Designing a minibinder for a Lachnospiraceae HEPN domain-containing protein

Target sequence: MALETYLDFAENDYKFFMINYRNHVIANAMGAAAQGICEKYMKHLISEYMNPETKEELAKKQATLRTHSLNRLSKYIMNDMEMPIPEETRAAMGIIDGFYFSTRYPGDDSIEINEEDLRHCEKAISGCRDFTMEYVKKKEKERTIHESRSKRDSRQQR

Starting binder sequence: SNFPIGNYTPEELRQIRLAGFKVAQLIIESGGKLSPEDKRDIVEVLMKDFGKDADLLIDILREAAKKNKVLRKYLEDHEDDLVKAIREIVRESQ

Modelled complex:
């Protein structure tokens, strides 16, 4: 099966990051990858489970799906979707927010990602993966319950 | 304030530069034209990293610009507008 969802891409990139992290690879590309992984996990929740009811809500969803900012993505999930994110994961994502930028624009902007930064990256991507998978399970369970009630109600109305 | 002019430690300078990347990312996404919501996001990022002292946040922003071309270029034309936003949003948060 091809990679089809944000979750599929996030899981594929997660495997790549964790192999290199466990082999002690220290590189700026690891920081950019970690931010991208968190982006994909959160965008999966937004794209799959946010159902806008107004034009304004649709525009905000579309704009949010275009961002690289982990701050904007996490705020949208917590506030617009009312889905809490654990504080330690929020803190780790806050630390690594911007690592995507740090690898795209050479010059006097450069900074070397160090081993401590990568520990924050691992904490962020693992925490983000955990809360994302928990919410996916919860949302899919709710859908299954709704479908069962809908089928029963349709049958009873006949 | 723990941040007198020209007295940041190497670790503080590193933290300031990392915050600069977060702010530059938001400037690029705006196409260099910050909406009121873009300015709020920027100020919230700074407050999270450095606290709710507007004079400190302004100094942090200026320090970050020394080593960040995107931020430096934006501030050449728009510093006063962003400084105003910092003061307003910090005041609202108190």
């Amino acid at each position: 099966m091809a990679l089809e969802t944000y979750l599929d891409f996030a899981e594929n990139d997660y495997k790549f990051f964790m192999i290199n992290y466990r082999n002690h690879v220290i590189a700026n590309a690891m920081g950019a990858a970690a931010q991208g992984i968190c982006e994909k996990y959160m965008k999966h929740l937004i794209s799959e489970y946010m159902n806008p009811e107004t034009k304004e809500e649709l525009a905000k969803k579309q704009a949010t799906l275009r961002t690289h900012s982990l701050n904007r993505l996490s705020k949208y999930i917590m506030n617009d979707m009312e889905m809490p994110i654990p504080e330690e994961t929020r803190a780790a994502m806050g630390i690594i927010d911007g690592f995507y930028f740090s690898t795209r624009y050479p010059g006097d902007d450069s900074i070397e990602i160090n081993e401590e930064d990568l520990r924050h990256c691992e904490k962020a991507i693992s925490g983000c993966r955990d809360f994302t998978m928990e919410y996916v399970k919860k949302k899919e369970k709710e859908r299954t319950i709704h479908e069962s009630r809908s089928k029963r109600d349709s049958r009873q109305q006949r | 304030s723990n941040f007198p002019i020209g007295n940041y430690t190497p670790e503080e300078l590193r933290q300031i530069r990392l915050a600069g990347f977060k702010v530059a990312q938001l400037i690029i996404e705006s196409g260099g034209k910050l909406s009121p919501e873009d300015k709020r996001d920027i100020v919230e990022v700074l407050m999270k990293d450095f606290g709710k002292d507007a004079d400190l946040l302004i100094d942090i922003l200026r320090e970050a610009a020394k080593k960040n071309k995107v931020l430096r270029k934006y501030l050449e034309d728009h510093e006063d507008d962003l400084v105003k936003a910092i003061r307003e949003i910090v005041r609202e948060s108190q």

Every structure here, and every gain, loss or tie in binding, is a computed estimate rather than a measurement.

1. The binder's E44, in its second helix, forms a salt bridge with the target's K75. Is binding predicted to survive E to K at position 44 intact? No, it weakens sharply. The mutant cannot be placed on the target with confidence, probably because an attractive pair of charges has become a repulsive one. The starting design stays.

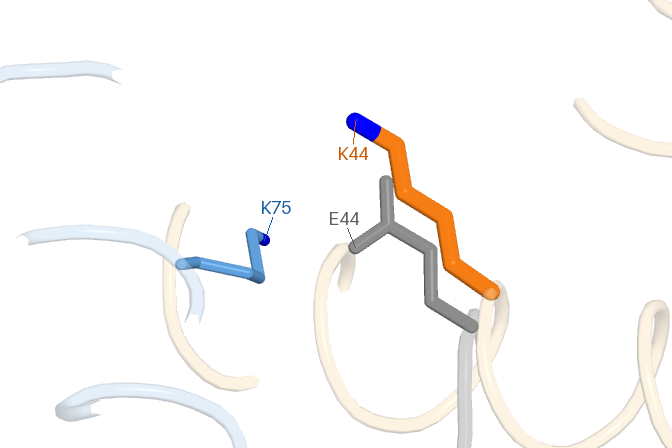
E to K at binder position 44, overlaid on the earlier design's pose near K75, with the old side chain gray, the new one orange and target residues blue. In every panel, a dashed line is a polar contact in that particular model; the description keeps to bonds found in a majority of the models.

2. In the binder's first helix, E29 hydrogen-bonds to the target's T67 and H68 backbone and pairs with its R72. The binder's K69 bonds through its backbone to the target's D109. Do E to N at position 29 and K to Q at position 69 strengthen or weaken the modelled complex? They weaken it greatly. N29 keeps only T67, Q69 shifts to the target's D108, and the binder's R17 loses its bonds to the target backbone. A short, neutral amide may serve poorly at 29, though either replacement could be responsible.

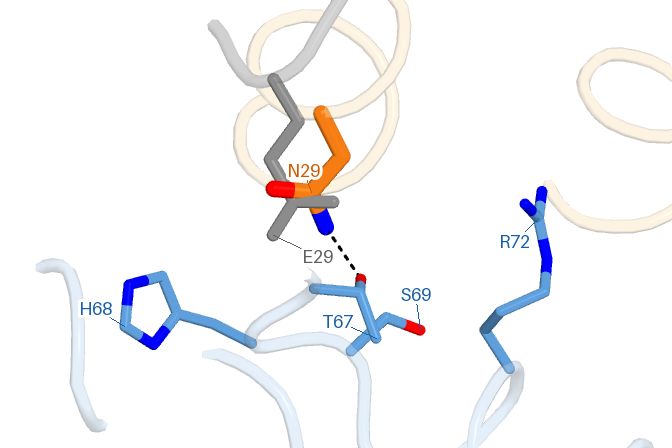
E to N at binder position 29, with the target's T67, H68 and R72.

3. The binder's F21, in the first helix, rests against the target's G98, F101, S102, D109 and I111, while E44 pairs with the target's K75. Good or bad for predicted binding: F to A at position 21 with E to M at position 44? Very bad. No reliable complex emerges. Alanine probably leaves a gap and methionine cannot form a salt bridge, but their effects cannot be separated.

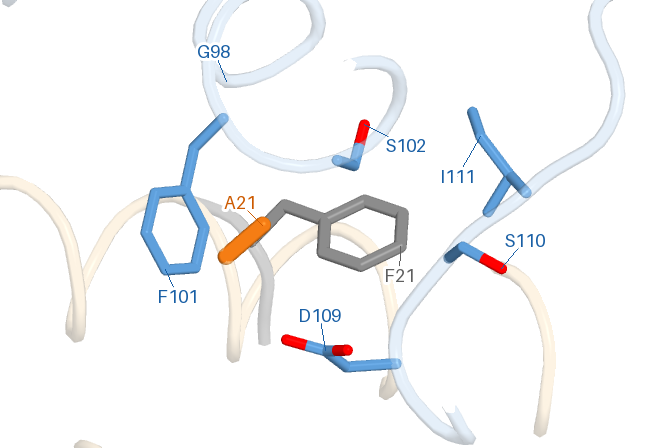
F to A at binder position 21, with the target's G98, F101, S102, D109 and I111.

4. Two helical turns beyond F21 and its patch, the binder's I28 lies against the target's F101 and Y105. Where does F to R at position 21 with I to V at position 28 belong: stronger predicted binder, weaker, or no change? Stronger. R21 still touches the target's F101 and I111 and adds a salt bridge to D109, while V28 keeps Y105. The binder's Q25 gains a bond to the target's H68 backbone, although R17 gives up its backbone partners. Arginine plausibly supplies both a nonpolar stem and a useful charge, but the credit belongs to the pair. Both replacements enter the best design so far.

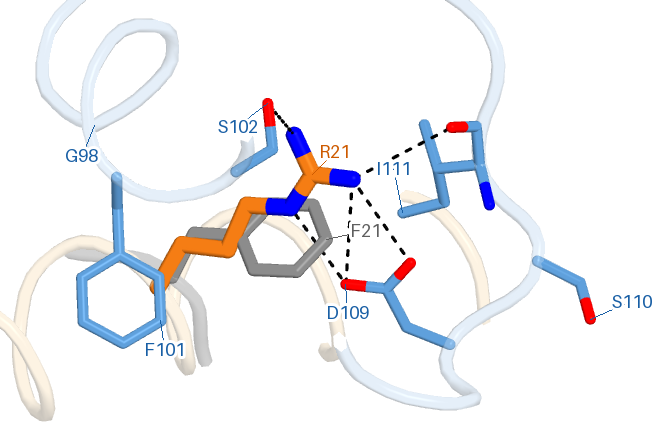
F to R at binder position 21, with the target's F101, D109 and I111.

5. The binder's E29 still engages the target's T67, H68 and R72. Does E to Q at position 29 weaken or strengthen the predicted association? It weakens it greatly. Q29 holds T67 but loses both the H68 backbone bond and the R72 salt bridge, just as asparagine did. Glutamine is nearly the same size as glutamate, so the missing negative charge is the likely cause.

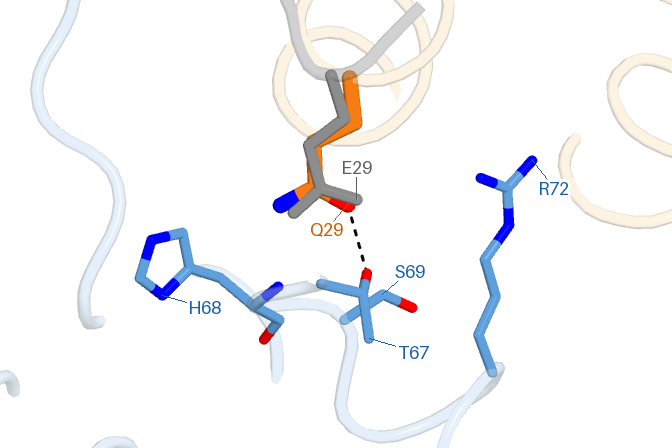
E to Q at binder position 29, with the target's T67, H68 and R72.

6. On the binder's first helix, A24 touches the target's F101 and V28 touches its Y105. Does predicted binding survive A to R at position 24 and V to L at position 28? No, it falls steeply. R24 only grazes the target's D109, L28 finds no lasting partner, and the binder's V70 comes away from F101. The larger side chains may not fit beside these aromatic rings, though neither is tested alone here.

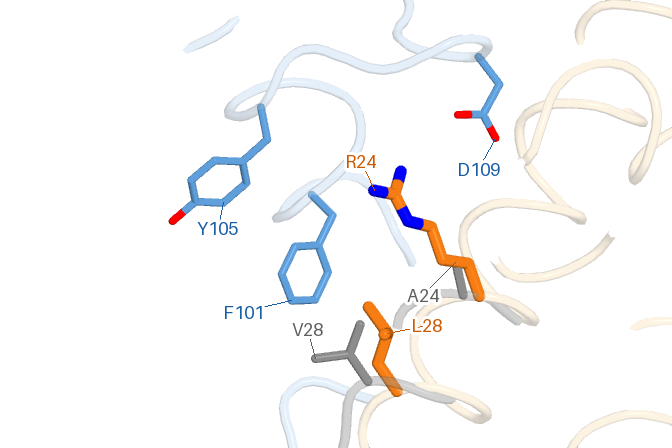
A to R at binder position 24 and V to L at position 28, with the target's F101, Y105 and D109.

7. The binder's R17, in the first helix, leans on the target's D109, and its loop residue N68 brushes the target's F101 and D108. Do R to F at position 17 and N to D at position 68 strengthen or weaken the computed complex? They weaken it substantially. F17 settles against the target's I111, D68 makes no consistent contact, and the binder's V28 trades Y105 for F101. These shifts hardly explain so large a loss, but both replacements make the binder more negative near an acidic target loop, which may matter.

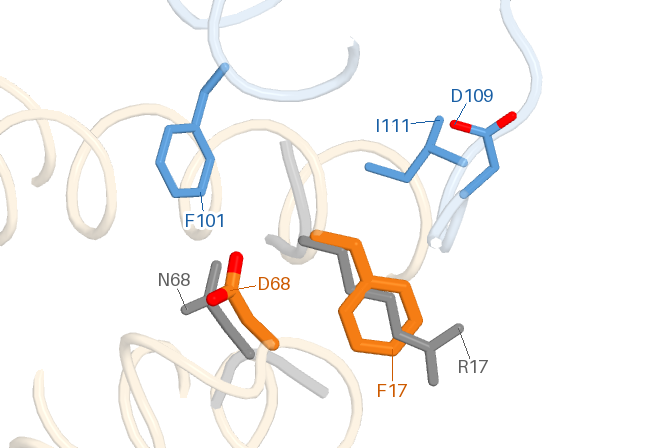
R to F at binder position 17 and N to D at position 68, with the target's F101, D109 and I111.

8. Along the binder's second helix, E37 lightly touches the target's K60 and E44 pairs with its K75. Good or bad for modelled binding: E to K at position 37 with E to V at position 44? Very bad. The mutant has no dependable docked position. Both replacements remove an acid facing a target lysine, so lost charge pairing is a likely reason, though the share of each is unknown.

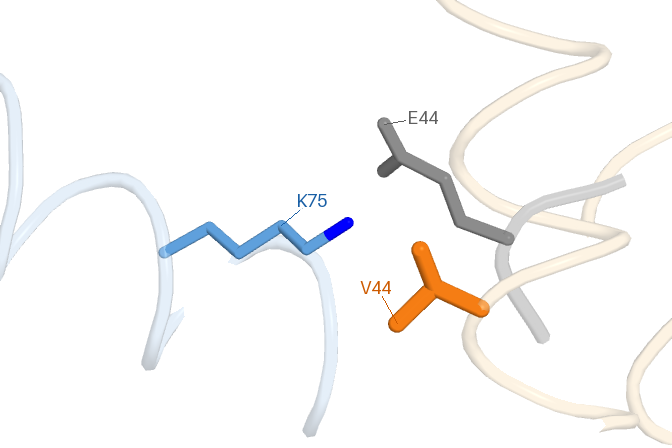
E to V at binder position 44, with the target's K75.

9. Early in the binder's first helix, R14 lies on the target's I111, bonds to its E112 backbone and forms a salt bridge with D117. The binder's L18 nestles against the target's F99 and I111. Is the mutant with R to Q at position 14 and L to Y at position 18 predicted to be stronger, weaker or unchanged? Much weaker. Its placement on the target becomes uncertain. Glutamine lacks the charge to pair with D117 and tyrosine may crowd the leucine's site, and either could be enough.

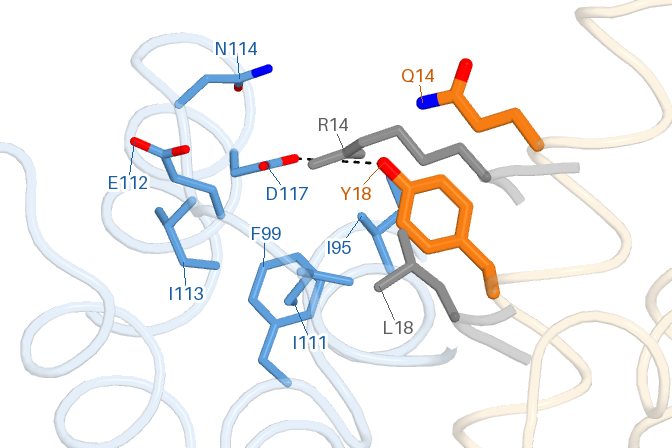
R to Q at binder position 14 and L to Y at position 18, with the target's F99, I111, E112 and D117.

10. The binder's K22, midway along the first helix, hydrogen-bonds to the target's G94 backbone and lies against its D97. Does K to I at position 22 weaken or strengthen the modelled association? It weakens it severely. No convincing arrangement of the two proteins remains. Isoleucine's short, branched side chain cannot donate a hydrogen bond, which suggests that this site needs lysine's reach and charged tip.

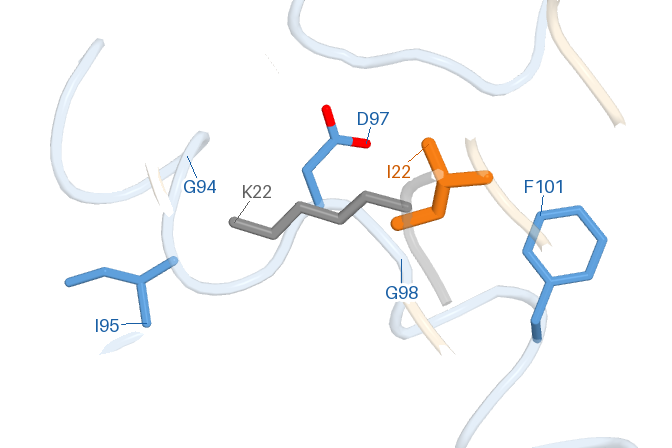
K to I at binder position 22, with the target's G94 and D97.

11. From the binder's fourth helix, V70 touches the target's F101. Does computed binding come through V to F at position 70 intact? No, it drops a long way. F70 has no persistent contact with the target. Although two aromatic rings can pack well together, the larger side chain probably does not fit where valine did.

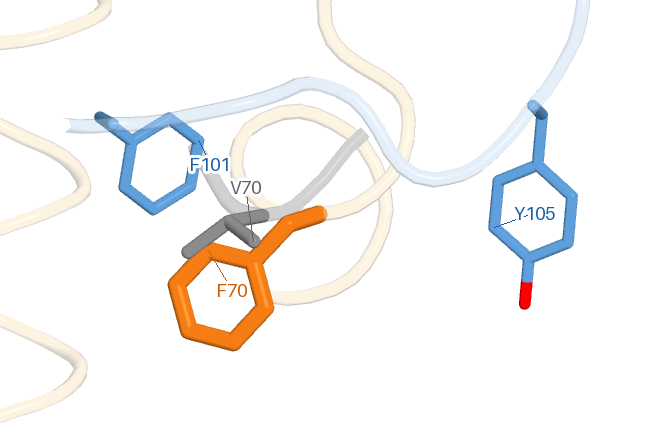
V to F at binder position 70, with the target's F101 and Y105.

12. The binder's V28 rests on the target's Y105, and neighboring E29 holds the target's T67, H68 and R72. Do V to I at position 28 and E to D at position 29 strengthen or weaken the predicted complex? They weaken it, clearly but less than the amides at 29 did. I28 touches F101 instead of Y105, and D29 keeps T67 and the R72 salt bridge but loses the H68 backbone bond. The binder's Q25 also loses its bond to that backbone, and V70 leaves F101. Keeping the charge may soften the loss while the shorter reach costs something, though isoleucine could contribute too.

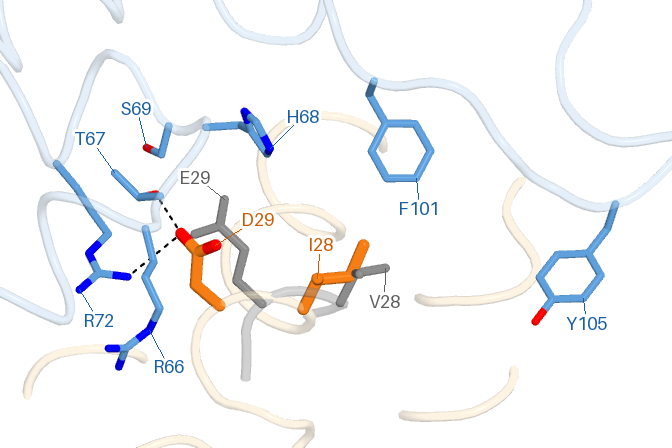
V to I at binder position 28 and E to D at position 29, with the target's T67, H68, R72, F101 and Y105.

13. The binder's A24 sits directly against the target's F101. Good or bad for expected binding: A to L at position 24? Very bad. L24 makes no stable contact, the binder's R21 and V70 lose F101, and its V28 loses Y105. As with arginine here, extra bulk seems to disturb the close fit around the target's rings.

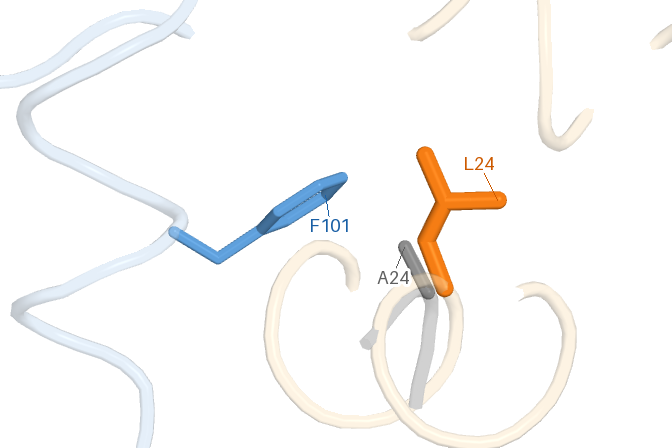
A to L at binder position 24, with the target's F101.

14. The binder's R21 touches the target's F101 and I111 and pairs with D109, while K67, in the binder's third helix, lies against the target's D108 and D109. Which bin takes R to K at position 21 with K to L at position 67: stronger predicted binding, weaker, or no change? Weaker, by a wide margin. The complex cannot be modelled with confidence. Lysine keeps the charge but lacks arginine's broad, flat tip, and leucine removes a positive charge beside the acidic loop. Either may explain the result.

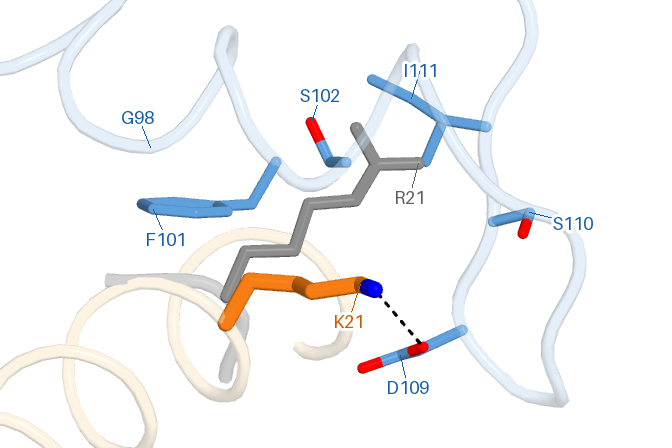
R to K at binder position 21, with the target's F101, D109 and I111.

15. In the first helix, the binder's Q25 lies against the target's H68 and bonds to its backbone. Does Q to E at position 25 weaken or strengthen the computed association? It strengthens it. E25 gives up the backbone bond but still touches H68, reaches the target's F101 and forms a salt bridge with its R104. The binder's R21 also picks up the target's G98. A new charge pair with almost no change in size is the likely source of the gain, and E25 joins the best design so far.

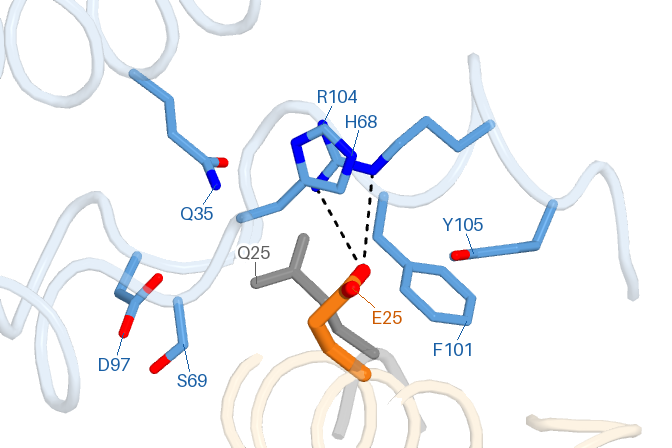
Q to E at binder position 25, with the target's H68, F101 and R104.

16. The binder's R14 still holds the target's I111, E112 backbone and D117. Is binding expected to survive R to E at position 14? No, it weakens drastically. The mutant finds no trustworthy position on the target. Glutamate would face the acidic E112 and D117, and together with the earlier glutamine mutant this points to a need for positive charge here.

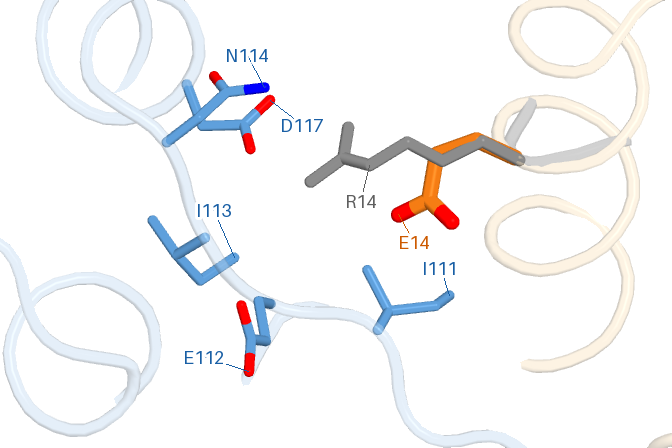
R to E at binder position 14, overlaid on the earlier design's pose near the target's I111, E112 and D117.

The best design overall carries F to R at position 21, Q to E at position 25 and I to V at position 28. It is predicted to bind far better than the starting design, with a confidently modelled interface.

Final binder sequence: SNFPIGNYTPEELRQIRLAGRKVAELIVESGGKLSPEDKRDIVEVLMKDFGKDADLLIDILREAAKKNKVLRKYLEDHEDDLVKAIREIVRESQ

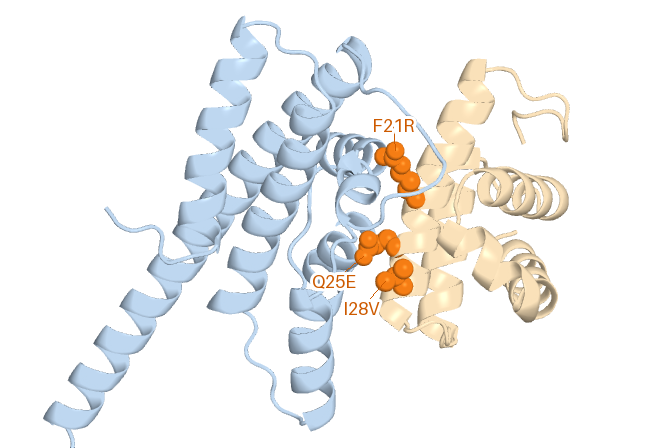
The whole final complex, with the target pale blue, the binder pale orange and the side chains that differ from the start shown as orange spheres.

Against this target, the predictions favor a first helix that matches charges along its length. The binder's R14 pairs with the target's D117, its R21 with D109, its E25 with R104 and its E29 with R72, while its K22 reaches the target's G94 backbone. They also favor an acidic face on the second helix, where the binder's E37, D38, D41 and E44 meet the target's K60, R72 and K75. Of those acids, only E44 is tested alone.

Around the target's F101 and Y105, the predictions favor small nonpolar side chains: alanine at binder position 24, valine at 70 and probably valine at 28. Leucine at 18 covers the target's F99 and I111. The support for positions 18, 21 and 28 comes only from paired replacements. The changes to avoid are reversing the charge at 14 or 44, neutralizing and probably shortening 29, putting a branched nonpolar residue at 22, and adding bulk at 24 or 70.